Designing an antibody Fv against an HPr domain-containing protein

The target is an HPr domain-containing protein from Eubacteriales, possibly one domain of a longer chain.

Target sequence: MPEAVAEELCVKFRNIDEIQGFAKAVNQFDGDVDLKQGRITIDAKSLLGICSMNIEEEMELQVFNGDAEELKELIKKFLV

Its site includes helix residues between I16 and Q28 and between L47 and S52, strand residues I42 and D43, and nearby loops.

Starting Fv: VH: DVQLQESGPSLVKPSQTLSLTCSVTGDSVSGFQTSWIRKFPGNRLEYMGFVFPNGRVIYNPSLKSRISITRDTSKNQYYLDLNSVTTEDTATYYCANLYGDYWGQGTLVTVSA VL: DIVLTQSPATLSVTPGNSVSLSCRASQSVNSQLHWYQQKSHESPRLLIKYTSESVSGIPSRFSGSGSGTDFTLSINSVETEDFGMYFCQQDFDFPFTFGGGTKLEIK

Numbering is sequential along each chain. Binder residues are marked VH or VL, and all others belong to the target. Every structure and outcome here is computed, and none is measured.

Problem 1. Would VH F52L bind more weakly or more strongly than the starting design?

Solution. Probably neither; predicted binding is roughly equal. In CDR-H2, phenylalanine packs against target L48 and C51. Leucine keeps only C51, and VL F94 loses target I16, yet a smaller hydrophobic group seems adequate. The starting design stays.

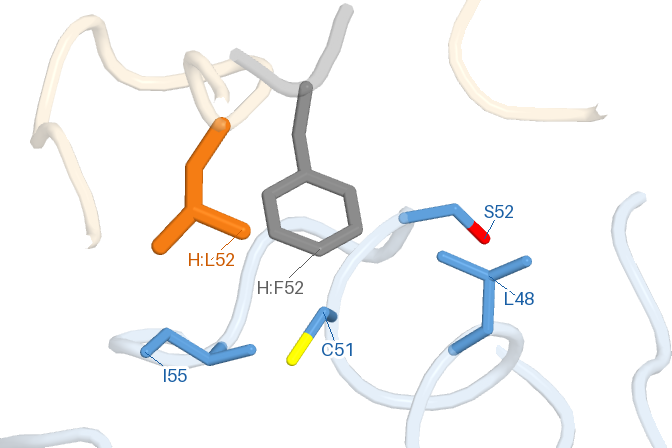
VH F52L near target L48, C51, S52 and I55, with the old side chain gray, the new one orange and the target blue. Each close-up shows one of several predicted models, with close polar atoms joined by dashes; only those that persist from model to model count as bonds in the text.

Problem 2. Suppose you are considering ordering VL F94L. Does it bind better or worse?

Solution. About the same, by prediction. This CDR-L3 phenylalanine contacts target I16, Q20, L47 and C51. Leucine retains all but C51, while VL N30 gains a hydrogen bond to the target N27 backbone. Either hydrophobic side chain appears to serve, and the substitution is not kept.

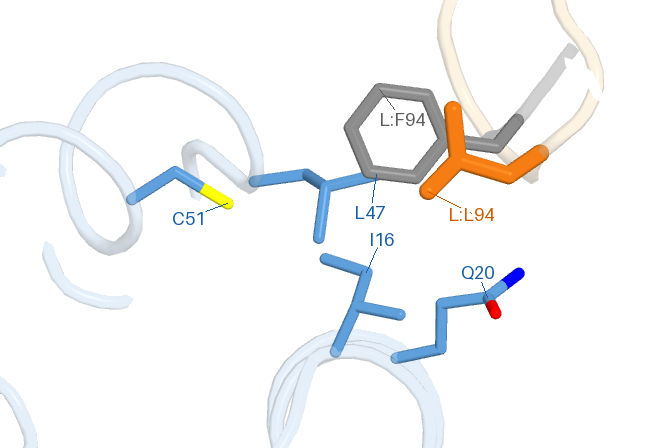
VL F94L near target I16, Q20, L47 and C51.

Problem 3. Does VH L98K bind the target more tightly?

Solution. No, predicted binding is weaker. The CDR-H3 leucine rests against target L48, whereas the lysine variant cannot be placed reliably. A charge probably suits this nonpolar contact poorly, so leucine stays.

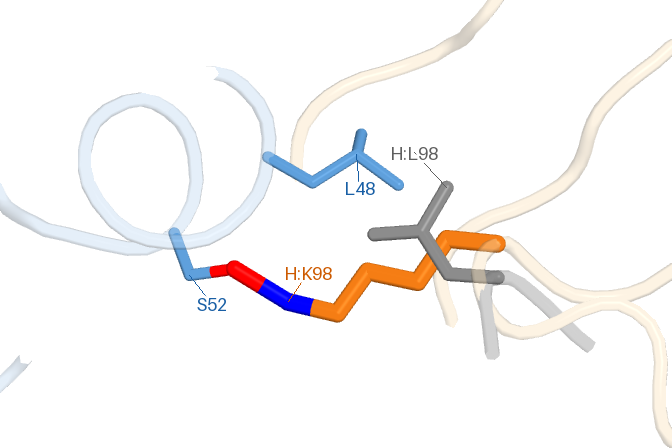
VH L98K near target L48 and S52.

Problem 4. Which direction does binding move with VL D93T?

Solution. Downward, in the model. The CDR-L3 aspartate hydrogen-bonds to target Q20 and forms a salt bridge with K24. Threonine removes the charge and adds a branch next to the backbone. Without a dependable pose, it is unclear which matters. The substitution is dropped.

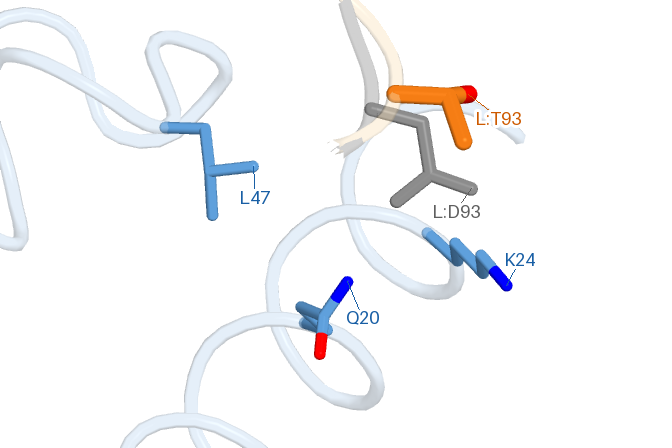
VL D93T, laid onto the earlier design's pose, near target Q20, K24 and L47.

Problem 5. Explain what VH L98G does to binding.

Solution. It is predicted to impair binding and is discarded. Glycine has no side chain to cover target L48, and the complex becomes uncertain. Lost packing and a looser loop are plausible causes.

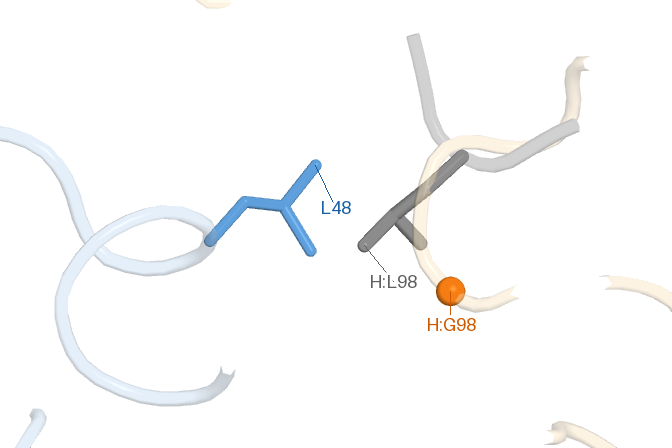
VH L98G near target L48.

Problem 6. How does VH F52N look for binding?

Solution. Poor; computed binding deteriorates. A polar amide replaces the ring lying against target L48 and C51, and no clear binding arrangement emerges. Since leucine is tolerated, this position probably needs nonpolar character. Phenylalanine remains.

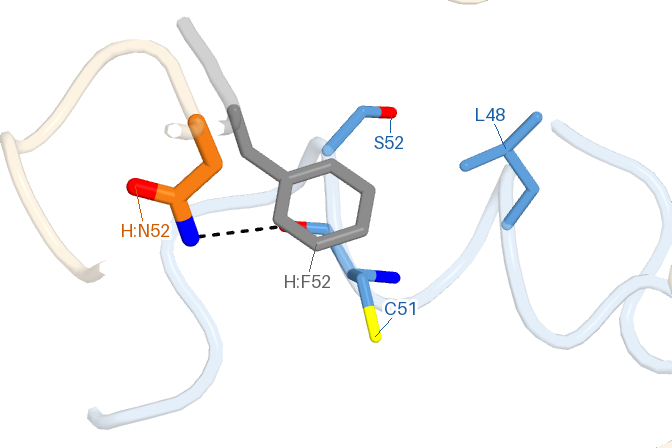
VH F52N near target L48, C51 and S52.

Problem 7. Would VH L98F bind more weakly or more strongly?

Solution. More weakly, the prediction suggests, so it is set aside. Phenylalanine is hydrophobic too, but yields no trustworthy pose to replace leucine's contact with target L48. Size and shape seem to matter as well.

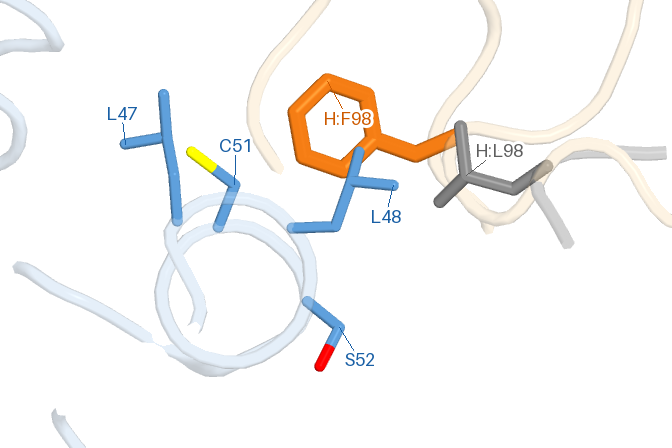
VH L98F near target L47, L48, C51 and S52.

Problem 8. You could order VH L98Y/Y99E. Is its binding better or worse?

Solution. Worse; expected binding drops, and neither substitution is kept. Originally VH L98 contacts target L48 and VH Y99 only grazes S52. The variant's placement is unresolved. A bulky ring at VH 98 fits the earlier difficulty, but the new negative charge could also contribute.

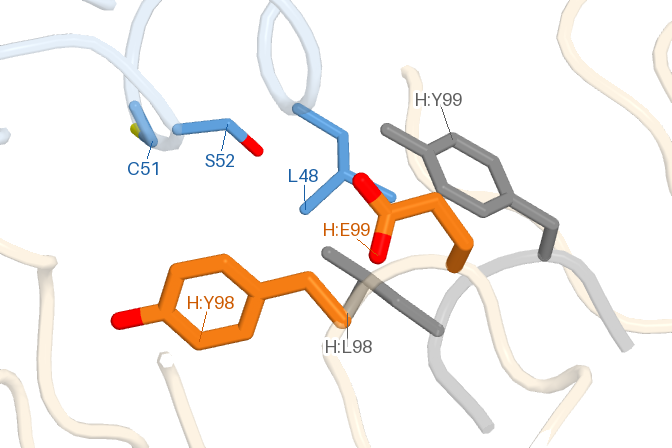
VH L98Y/Y99E near target L48, C51 and S52.

Problem 9. Does VL Y50S bind more tightly?

Solution. Yes, it is predicted to bind far more tightly and becomes the best design so far. The CDR-L2 tyrosine only brushes target S46, and serine only brushes D43, but VL D91 gains a hydrogen bond to target S46. Removing the ring may let the Fv settle into a better fit, which would also explain why several contacts described below differ from the starting ones.

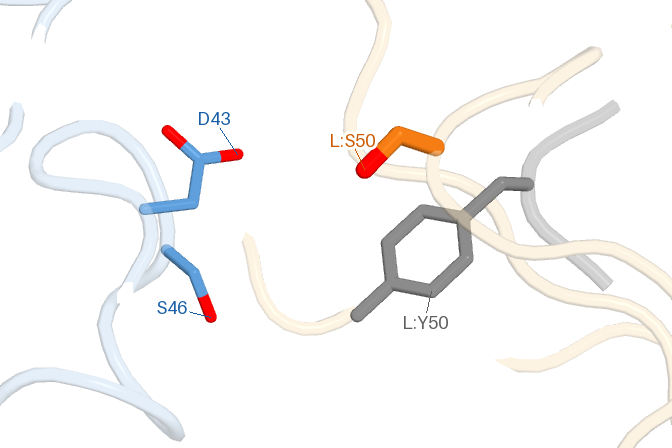
VL Y50S near target D43 and S46.

Problem 10. Which way does binding move with VH F52Y?

Solution. Sharply downward, as computed against the best design so far. Phenylalanine now nestles among target I19, C51 and I55, while the tyrosine variant has no reliable pose. Its hydroxyl may crowd this nonpolar patch or lack a partner there. Phenylalanine stays.

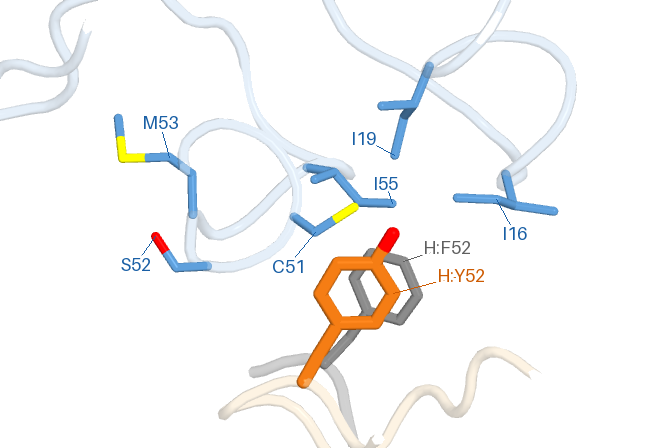
VH F52Y near target I16, I19, C51, S52, M53 and I55.

Problem 11. Explain what VH R56S/VL F96W does to binding.

Solution. It greatly impairs predicted binding and is rejected. VH R56 in CDR-H2 lightly touches target R14, N15 and E56, and VL F96 in CDR-L3 presses against L47 and L48. The variant's geometry is uncertain. Tryptophan may be too large, or arginine's charge may be missed; the pair cannot separate these possibilities.

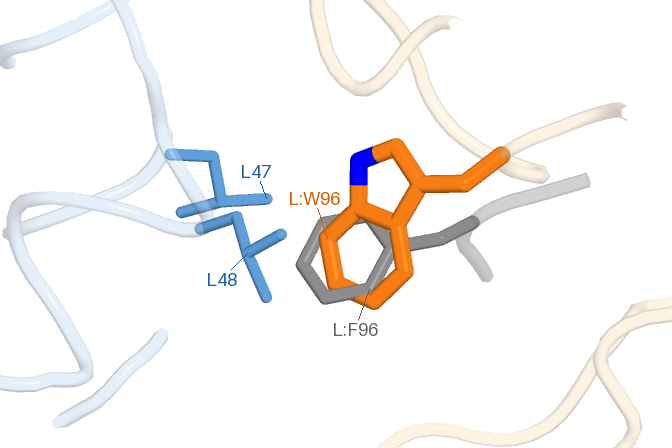
The VL F96W substitution near target L47 and L48.

Problem 12. How does VL Q32S look for binding?

Solution. Very poor; modelled binding falls steeply. The CDR-L1 glutamine lies against target K45, which serine scarcely reaches, and VH Y99 loses its hydrogen bond to the target D43 backbone. The longer side chain probably steadies this edge of the interface, and it is retained.

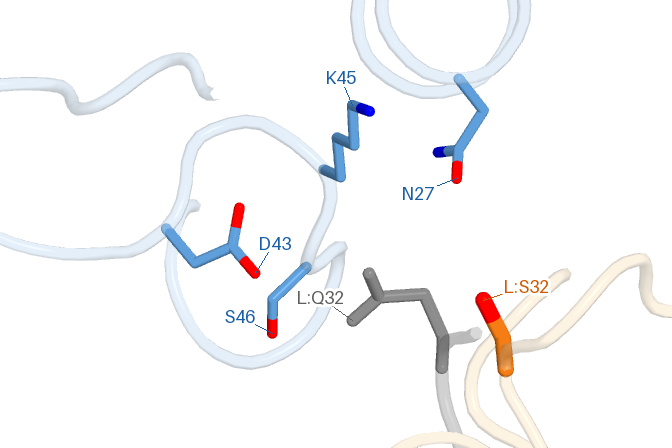
VL Q32S near target N27, D43, K45 and S46.

Problem 13. Would VL N30Y bind more weakly or more strongly?

Solution. More strongly, by prediction, and it is carried forward. The CDR-L1 asparagine contacts target N27 and hydrogen-bonds to its backbone. Tyrosine gives up that bond but spans N27 and Q28. Elsewhere, VH F52 gains target I16 and VH P53 loses M53. Broader coverage of the helix seems to outweigh the lost bond.

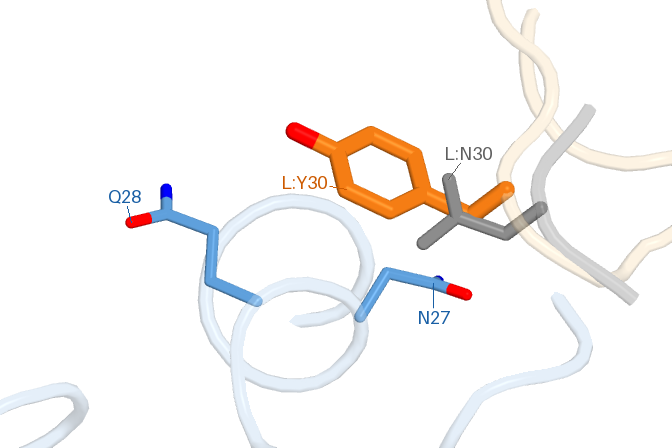
VL N30Y near target N27 and Q28.

Problem 14. Before ordering VH Y99L, would you expect better or worse binding?

Solution. Worse; predicted binding drops. This CDR-H3 tyrosine packs against target I42, L48 and G49 and hydrogen-bonds to the D43 backbone. Leucine merely skims L48 and G49. VH L98 picks up target C51 and S52, but VH F52 loses I16 and VL D91 loses its backbone bond with L47. Tyrosine's reach and hydrogen bonding both appear useful, and it stays.

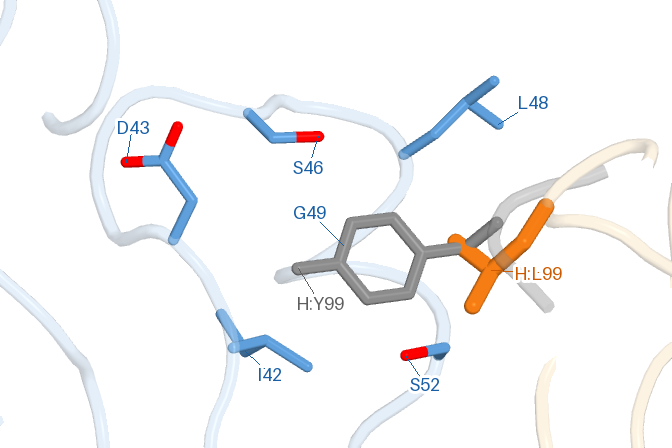
VH Y99L near target I42, D43, S46, L48, G49 and S52.

Problem 15. Does VL F92Y/D93S bind more tightly?

Solution. Yes, in the model, and both substitutions join the best design so far. Tyrosine keeps phenylalanine's contacts with target K24 and N27. Serine surrenders aspartate's bond to target Q20 and salt bridge with K24, only grazing Q20 and L47. However, the VL F94 backbone now bonds to target Q20, and VH P53 regains M53, although VH F52 loses I16. Neither substitution can be credited alone. The salt bridge is dispensable here, so threonine's earlier setback may reflect its branching or the different surrounding design.

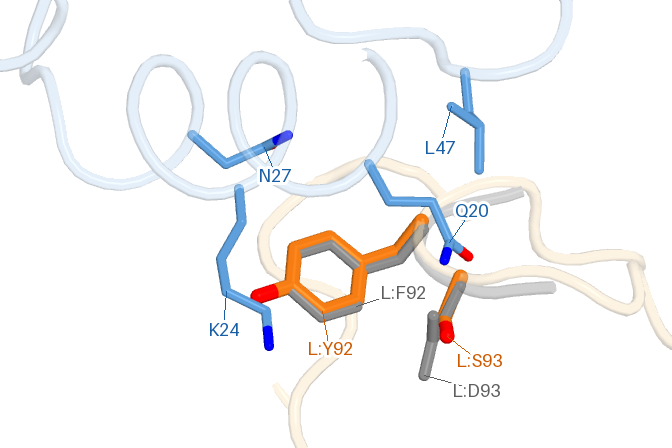
VL F92Y/D93S near target Q20, K24, N27 and L47.

Problem 16. Which direction does binding move with VL D91A?

Solution. Downward, by prediction, so aspartate stays. This CDR-L3 residue contacts target S46 and L48 and hydrogen-bonds to S46 and the backbones of L47 and L48. Alanine keeps only the L48 packing. VH Y99 also loses target I42 and D43, and VH P53 loses M53. New contacts from VH L98 to target C51, VL Q32 to the K45 backbone and VL H34 to L48 apparently cannot replace this polar anchor.

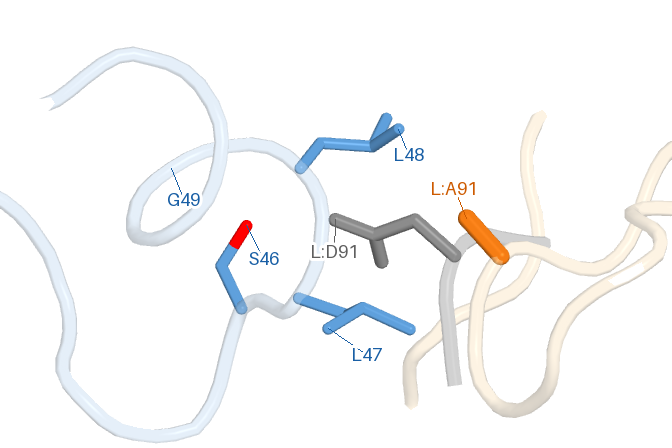
VL D91A near target S46, L47, L48 and G49.

The best design overall carries VL N30Y/Y50S/F92Y/D93S with VH unchanged. It has a confidently modelled interface and is predicted to bind far better than the start.

Final Fv: VH: DVQLQESGPSLVKPSQTLSLTCSVTGDSVSGFQTSWIRKFPGNRLEYMGFVFPNGRVIYNPSLKSRISITRDTSKNQYYLDLNSVTTEDTATYYCANLYGDYWGQGTLVTVSA VL: DIVLTQSPATLSVTPGNSVSLSCRASQSVYSQLHWYQQKSHESPRLLIKSTSESVSGIPSRFSGSGSGTDFTLSINSVETEDFGMYFCQQDYSFPFTFGGGTKLEIK

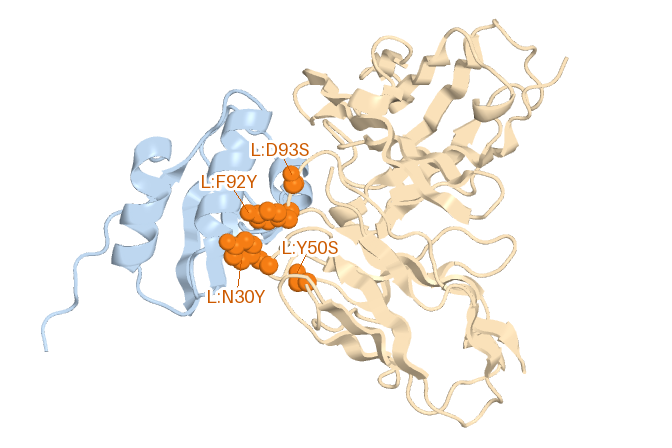
The final complex, with the target pale blue, the binder pale orange and side chains that differ from the start as orange spheres.

The predictions favor a closely fitted hydrophobic center. Target L47 and L48 are met by VH L98 and VL F96, and the patch around I16, I19, C51 and I55 by VH F52 and VL F94. Leucine can replace either of the latter two in the starting design, without gain. Around this center, the models favor aspartate at VL 91 for target S46 and the adjoining backbone, tyrosine at VH 99 for I42 and D43, and glutamine at VL 32 for K45. They also prefer tyrosine at VL 30 over target N27 and Q28, a small serine at VL 50, and the VL Y92/S93 pair beside Q20 and K24.

The predictions argue against polar groups at VH 52, against charge, glycine or aromatic bulk at VH 98, and against shortening VL Q32, VL D91 or VH Y99. VL D93T and the VH R56S/VL F96W pair are also disfavored, though their causes remain unresolved.